The surface this binder covers is a patch of beta strands and neighbouring loops, where hydrophobic side chains lie among lysines and exposed backbone. It belongs to an iron-sulfur cluster assembly protein from Peronosporaceae.

Target sequence: MIARTALKRSLGVFSAARSGVSVATPAFGQARMYHENVIDHYENPRNVGAMDKNAKDVGTGLVGAPACGDVMKLQIQVDENGTIVDSKFKTFGCGSAIASSSVATEWLKGKSVEECLKIKNTDIASHLKLPPVKLHCSMLAEDAIKAAISDYKNKQAASG

Starting binder sequence: SRREMVRDLLRDLEELYRMIESQEELSEEAKEFLREFYRKWARYARRHPEEVSELFHMTLGIVAFMIYGADPAELKLIKRVMKTYIRDFRRMLQ

This is the structural model for those sequences.
Amino acid sequence: MIARTALKRSLGVFSAARSGVSVATPAFGQARMYHENVIDHYENPRNVGAMDKNAKDVGTGLVGAPACGDVMKLQIQVDENGTIVDSKFKTFGCGSAIASSSVATEWLKGKSVEECLKIKNTDIASHLKLPPVKLHCSMLAEDAIKAAISDYKNKQAASG
Amino acid sequence: SRREMVRDLLRDLEELYRMIESQEELSEEAKEFLREFYRKWARYARRHPEEVSELFHMTLGIVAFMIYGADPAELKLIKRVMKTYIRDFRRMLQ
């Protein structure tokens, strides 16, 4: 029982503040190198979770920069009108990657699929004030959005 | 010490990598190793928050991701990420 409870809460570790779990609540020694917006999204990530990737109304984007140690999974749920009604992410990597995912999922909600394709990495990077060495994290978030939309559209085409 | 912690963590991470390197889907043995890895190192992080780096937290993150299910595409990316983390931990010890 204790181990199972710890394991369930361990998924919150890279989503930080989800359950009030004290383990790895973002006290990393490198936090001072990040802008306040990065720290906010790292410590209070929005929309952490997962959806059924096999659901017809769900698009899944899985993208990675393994050389930098970042992997981002972003999912969208789209209604019959083509509007994003929910978005979830599971990301591991540096704080910039987690924050970029968190920002992305927040900005997707309420937009059409077409509007979401206009979200640019430069907008995410500007909002987070990412230093040049971390710009790839915002690029990864843009790629994740495009991959999720592509997956969703492929599912719609397959179903007729 | 912090240096001894990094050596022990690296050893565990290398063992995990060797176990899963050829797996397309995690075996039950691998899943149990992941749970034990997480219990050990999450406990360490709670007791010594000032000693753990961002790389340490990133390592716990990939282990947690795998515990709750990684499909073959995710696992392929994770294995490449693990090689990067192992390299970086080794550099910390040099």

The binder is a 94-residue minibinder that meets the target mainly through its third and fourth helices. Every structure and outcome here is computed, with nothing measured. Each variant carries one mutation and is compared with the template, the best design so far.

Is a colleague right to expect weaker binding from phenylalanine 65 to tyrosine?

Prediction: No, binding is expected to strengthen, and this variant becomes the template. Either ring, on helix 3, rests against target Lys90 and Phe92. The binder shifts, its Gly69 backbone gaining a hydrogen bond to target Lys90 while its Tyr38 leaves target Ser10. The added hydroxyl has no evident partner, so the benefit may be indirect.

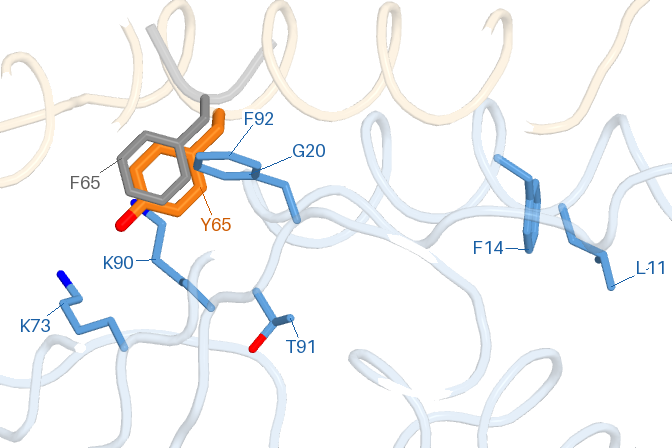
Phenylalanine 65 (gray) to tyrosine (orange), with target residues including Lys90 and Phe92 in blue. Dashes in these pictures mark polar contacts in a single prediction; the text follows the consensus of the predictions, so the two can differ.

How does arginine 87 to lysine alter recognition of the target?

Prediction: Recognition is about the same, and the template stays. On helix 4, the arginine only grazes target Ala67, and the lysine has no lasting contact. Binder Thr84 settles against Ala67 without apparent benefit.

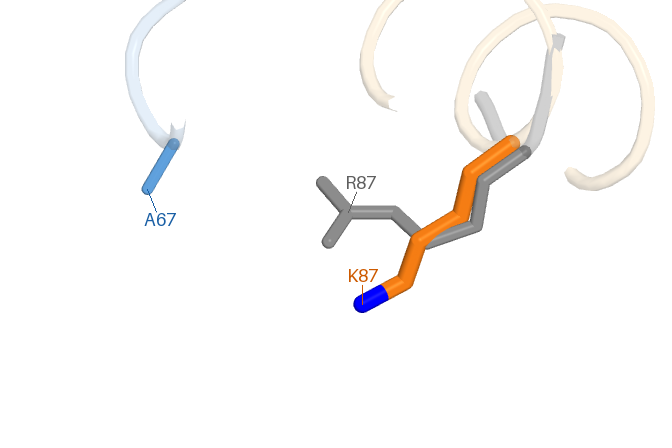
Arginine 87 to lysine, with target Ala67.

If we introduce tyrosine 68 to glutamate, should we expect a better binder?

Prediction: Yes, improvement is expected, and the mutation is kept. In the template, this helix 3 tyrosine has no stable partner. With a shift in pose, glutamate forms a salt bridge with target Lys90 and lies against target Gly20, hydrogen bonding to its backbone. These polar contacts seem to outweigh the loss of the bond from binder Gly69 to Lys90.

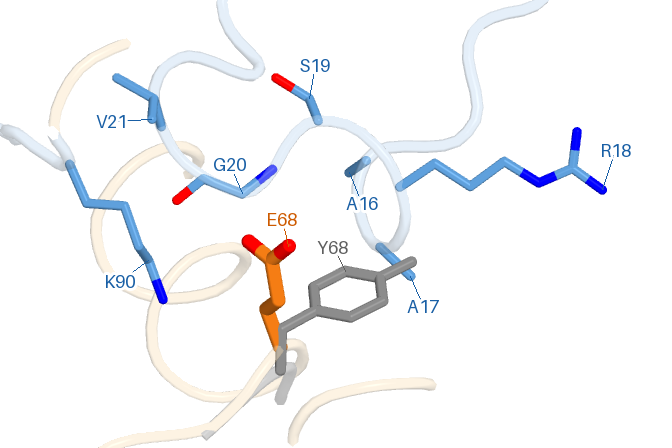
Tyrosine 68 to glutamate, with target residues including Gly20 and Lys90.

What follows from methionine 58 to phenylalanine?

Prediction: Decline. It is large, and the template stands. Both side chains reach from helix 3 to target Gly93 and Cys94, but the binder moves and its Glu54 loses contact with Cys94 and a hydrogen bond to the target Gly95 backbone. A rigid ring probably fits this loop less easily than flexible methionine.

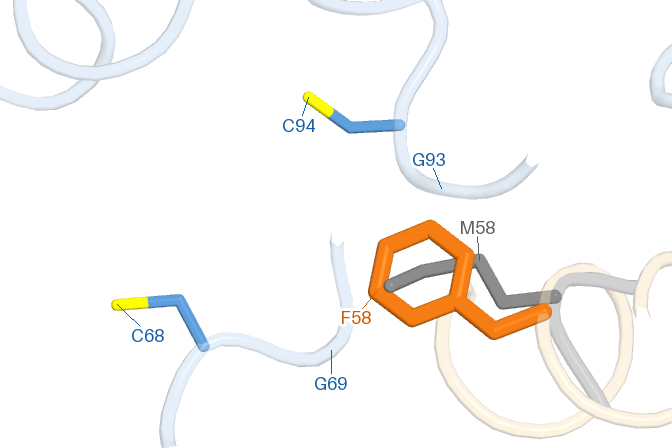
Methionine 58 to phenylalanine, with target Cys68, Gly69, Gly93 and Cys94.

Would you agree with a colleague who expects glutamate 74 to tyrosine to weaken binding?

Prediction: Yes, modelled binding is far poorer, and the variant is dropped. The helix 4 glutamate lies against target Leu62 and forms a salt bridge with target Lys73. With tyrosine, the binder cannot be placed reliably. Losing the charge pair is a plausible cause.

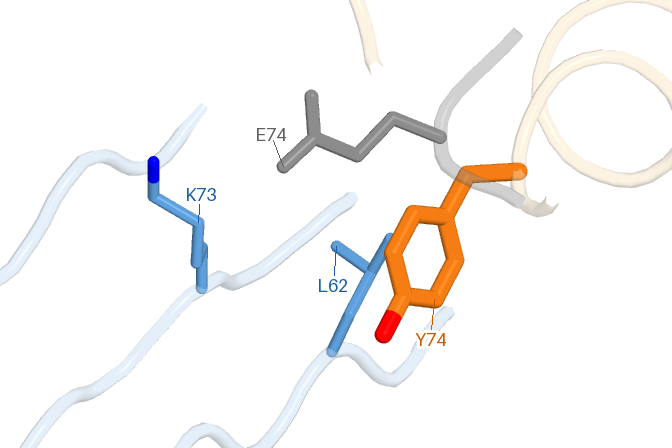
Glutamate 74 to tyrosine, with target Leu62 and Lys73.

What does aspartate 88 to arginine do to recognition?

Prediction: Recognition improves, giving a new template. Aspartate, on helix 4, has no lasting contact, whereas arginine, in an adjusted pose, hydrogen bonds to the backbone of target Ala67 and Cys68. The gain could come from those bonds or from removing a negative charge near backbone carbonyls.

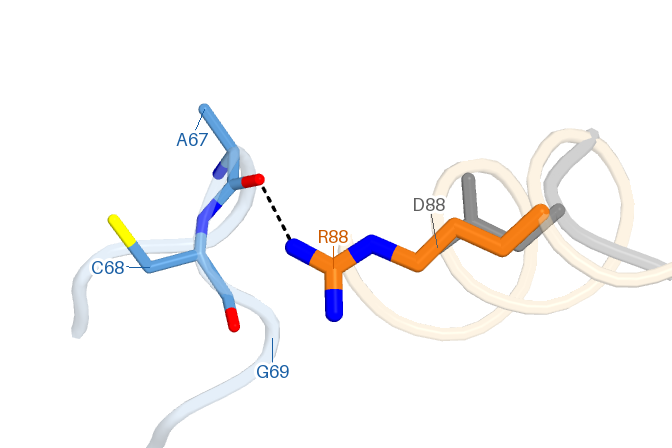
Aspartate 88 to arginine, with target Ala67, Cys68 and Gly69.

Should we expect glutamate 74 to aspartate to improve the binder?

Prediction: No, expect a steep decline, so glutamate stays. Aspartate keeps the salt bridge to target Lys73 but, one carbon shorter, no longer touches target Leu62. The pose moves: binder Ile78 and Val81 leave target Phe92, Val81 meets target Val71, and binder Arg88 loses its bond to target Ala67. Charge alone appears insufficient without glutamate's reach.

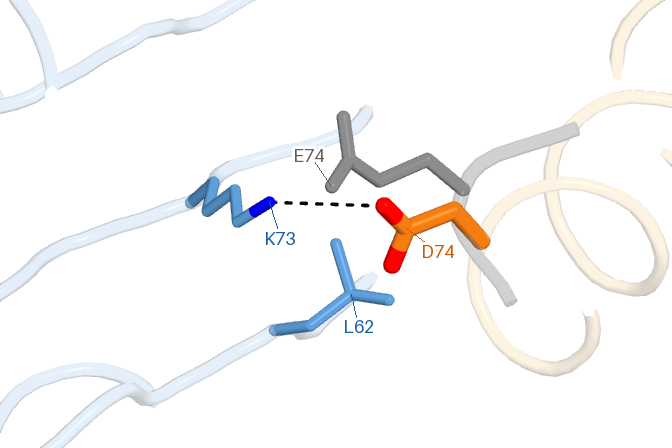
Glutamate 74 to aspartate, with target Leu62 and Lys73.

What verdict describes the effect of glutamate 74 to arginine?

Prediction: Decline. The drop is again large, and the template is retained. No trustworthy pose emerges to compare with glutamate's contacts at target Leu62 and Lys73. Arginine would presumably bring a positive charge beside that lysine, replacing attraction with repulsion.

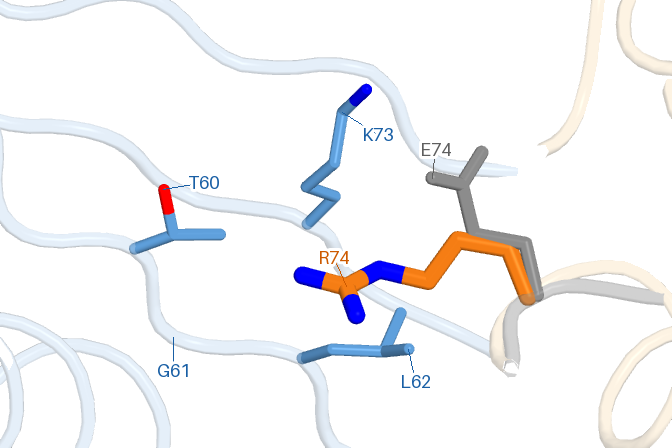
Glutamate 74 to arginine, with the variant laid onto the template's pose beside target Thr60, Gly61, Leu62 and Lys73.

A colleague expects poorer binding from glutamate 54 to leucine; do you agree?

Prediction: Yes, computed binding is much poorer, and the mutation is discarded. From helix 3, glutamate touches target Phe28, Tyr34 and Cys94, and hydrogen bonds to Tyr34 and the target Gly95 backbone. Leucine holds no stable contact as the pose changes. Despite its aromatic residues, this site seems to need a hydrogen bond acceptor.

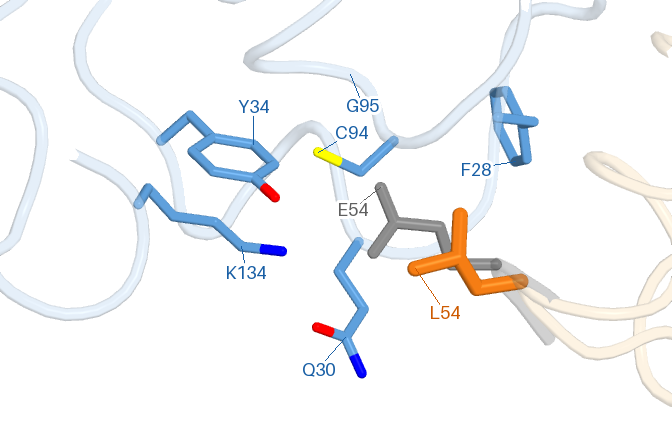
Glutamate 54 to leucine, with target residues including Phe28, Tyr34, Cys94 and Gly95.

How does recognition respond to isoleucine 62 to methionine?

Prediction: It improves, and this variant becomes the template. Both residues meet target Phe92 from helix 3. As the binder resettles, its Met58 reaches target Gly69, its Leu77 reaches target Gly64, and its own Gly69 regains the backbone bond to target Lys90, although its Arg88 loses the bond to target Cys68. Unbranched methionine may let the surrounding residues seat more closely.

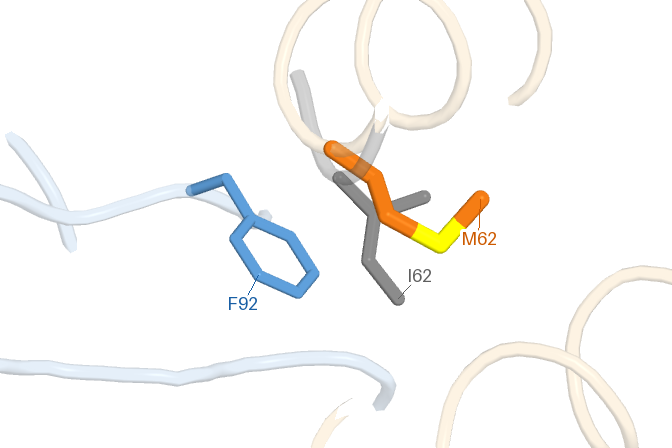
Isoleucine 62 to methionine, with target Phe92.

Would introducing glutamate 25 to arginine improve the binder?

Prediction: No, expect no meaningful change, so the template stays. Neither residue engages the target from this loop, which probably explains why reversing the charge matters little. A new contact between binder His57 and target Ala27 brings no clear gain.

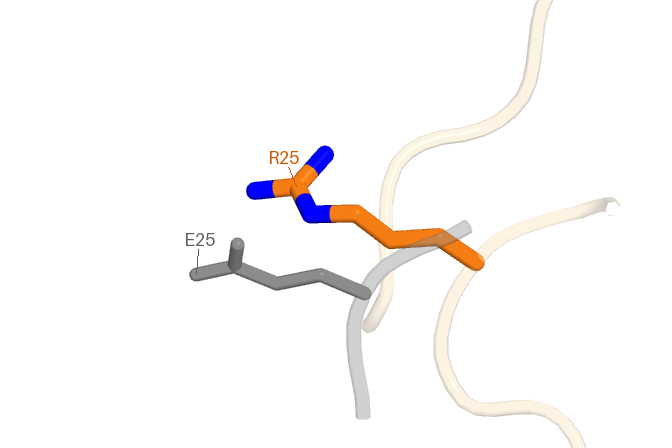
Glutamate 25 to arginine, with no target residue near enough to draw.

What is the consequence of tyrosine 38 to asparagine?

Prediction: None. The template keeps its tyrosine, which leans on target Phe14 from helix 2. Asparagine gives up that contact and the pose shifts, suggesting that this aromatic pairing is dispensable.

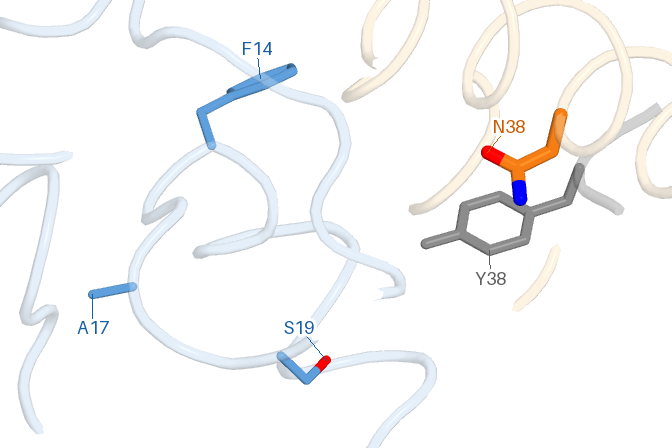
Tyrosine 38 to asparagine, with target Phe14, Ala17 and Ser19.

Is proline 49 to serine expected to weaken binding, as a colleague thinks?

Prediction: No, predicted binding is comparable, and proline remains. The loop proline has no stable target contact, and serine only brushes target Ala27 in a shifted pose, apparently too lightly to matter.

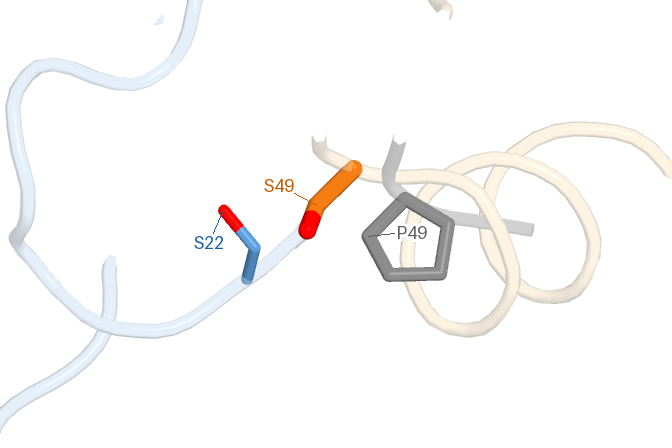
Proline 49 to serine, with target Ser22.

How does glutamate 68 to serine affect recognition?

Prediction: Recognition is essentially unchanged, and glutamate is retained. In this template it lies against target Phe14 and Lys90, forming a salt bridge with the lysine. Serine hydrogen bonds to Lys90 instead, so a neutral polar partner seems sufficient.

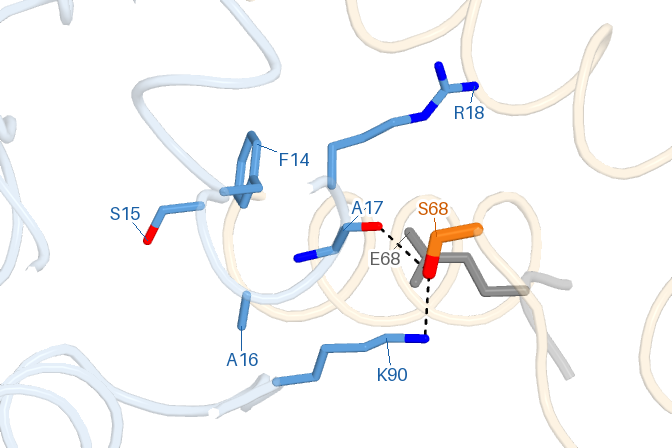
Glutamate 68 to serine, with target residues including Phe14 and Lys90.

If we introduce methionine 92 to glutamine, should the binder improve?

Prediction: No, expect much the same result, with no change of template. The pose moves, but neither side chain holds on to the target from this position late in helix 4.

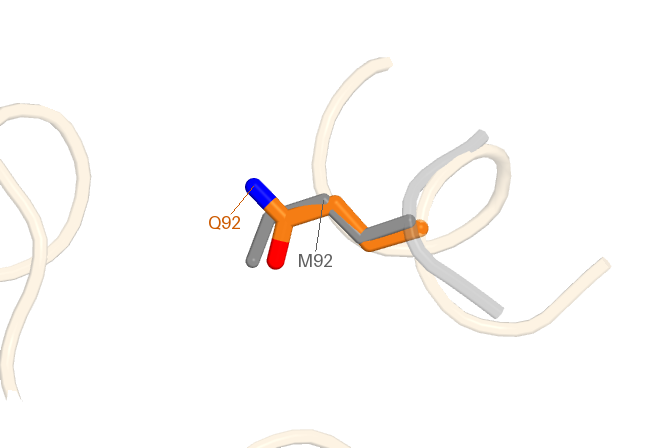
Methionine 92 to glutamine, with no target residue close enough to show.

Which verdict sums up the effect of serine 53 to arginine?

Prediction: Negligible. The template keeps serine, which skims target Thr25 from the loop before helix 3. The binder shifts, and arginine finds no lasting partner despite its length.

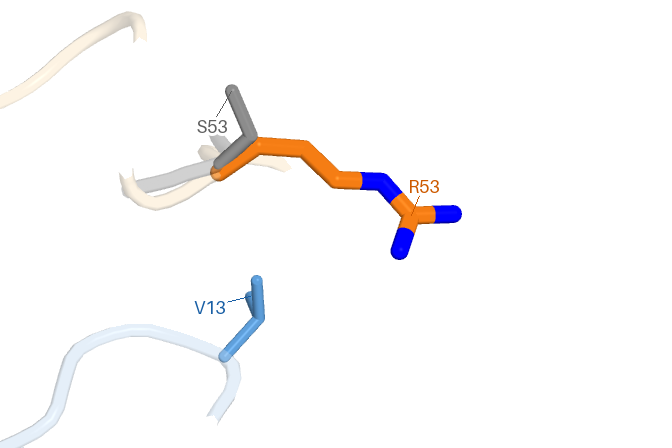
Serine 53 to arginine, with the template laid onto the variant's pose near target Val13.

Should we share a colleague's expectation that arginine 88 to glycine weakens binding?

Prediction: No, modelled binding is comparable, and arginine stays. Glycine loses the hydrogen bond to the target Ala67 backbone. In the altered pose, binder His57 meets target Ala27 and binder Glu54 leaves target Cys94. The earlier gain at position 88 may therefore owe more to removing aspartate than to adding arginine.

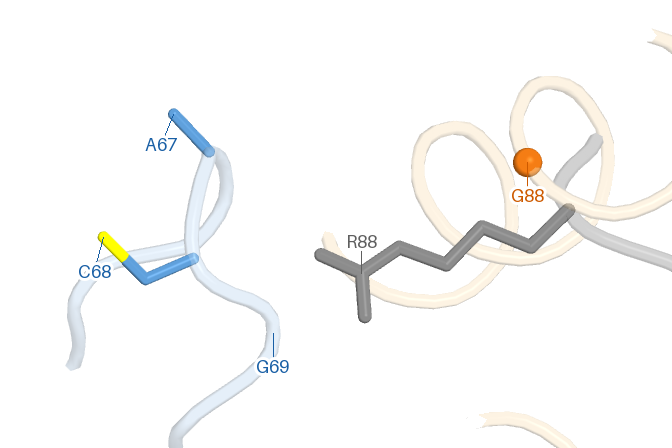
Arginine 88 to glycine, with target Ala67, Cys68 and Gly69.

What happens to recognition with isoleucine 78 to valine?

Prediction: It stays about level, and the template is unchanged. Both residues contact target Phe92 from helix 4, though the pose adjusts. The smaller hydrophobic side chain appears adequate.

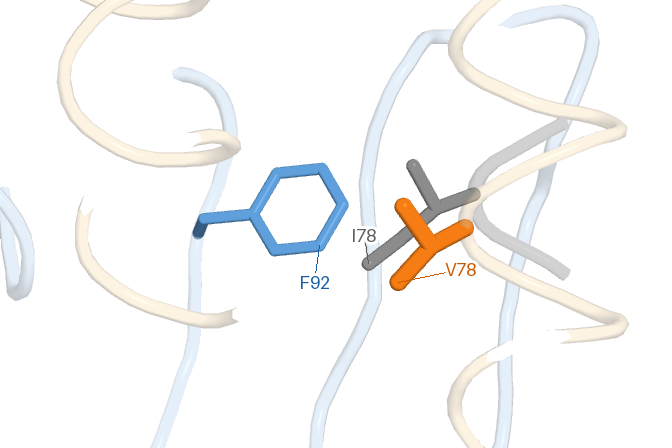
Isoleucine 78 to valine, with target Phe92.

The best design overall carries phenylalanine 65 to tyrosine, tyrosine 68 to glutamate, aspartate 88 to arginine and isoleucine 62 to methionine. It ranks far above the start, and its interface is predicted with confidence.

Final binder sequence: SRREMVRDLLRDLEELYRMIESQEELSEEAKEFLREFYRKWARYARRHPEEVSELFHMTLGMVAYMIEGADPAELKLIKRVMKTYIRRFRRMLQ

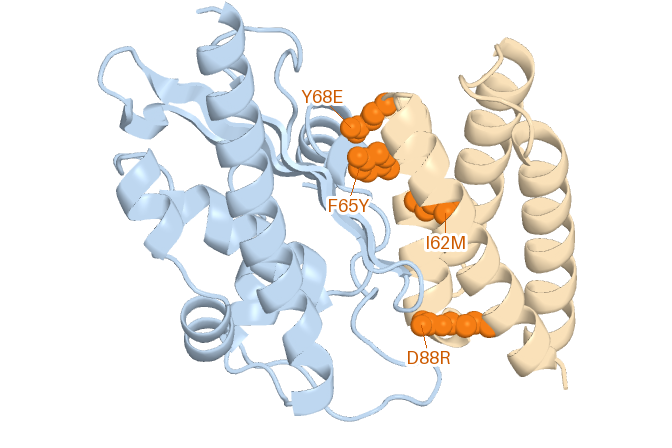
The whole final complex, with the target pale blue, the binder pale orange and side chains that differ from the start as orange spheres.

For this target, the predictions favor a hydrophobic face anchored by two binder glutamates. Glu54 accepts hydrogen bonds from target Tyr34 and Gly95, while Glu74 pairs with target Lys73 and is long enough to lie against target Leu62. Binder Met62, Tyr65, Ile78, Val81 and Tyr85 gather around target Phe92, with methionine preferred to isoleucine at 62, tyrosine preferred to phenylalanine at 65, and valine tolerated at 78. Flexible binder Met58 suits the target loop at Gly93 and Cys94, and binder position 68 does well with a polar partner for target Lys90, either glutamate or serine.

The substitutions tried at binder positions 25, 38, 49, 53, 87 and 92 make little computed difference. The predictions favor avoiding leucine at 54, phenylalanine at 58 and aspartate at 88, and they argue strongly against shortening the glutamate at 74 or replacing it with an aromatic or positive side chain.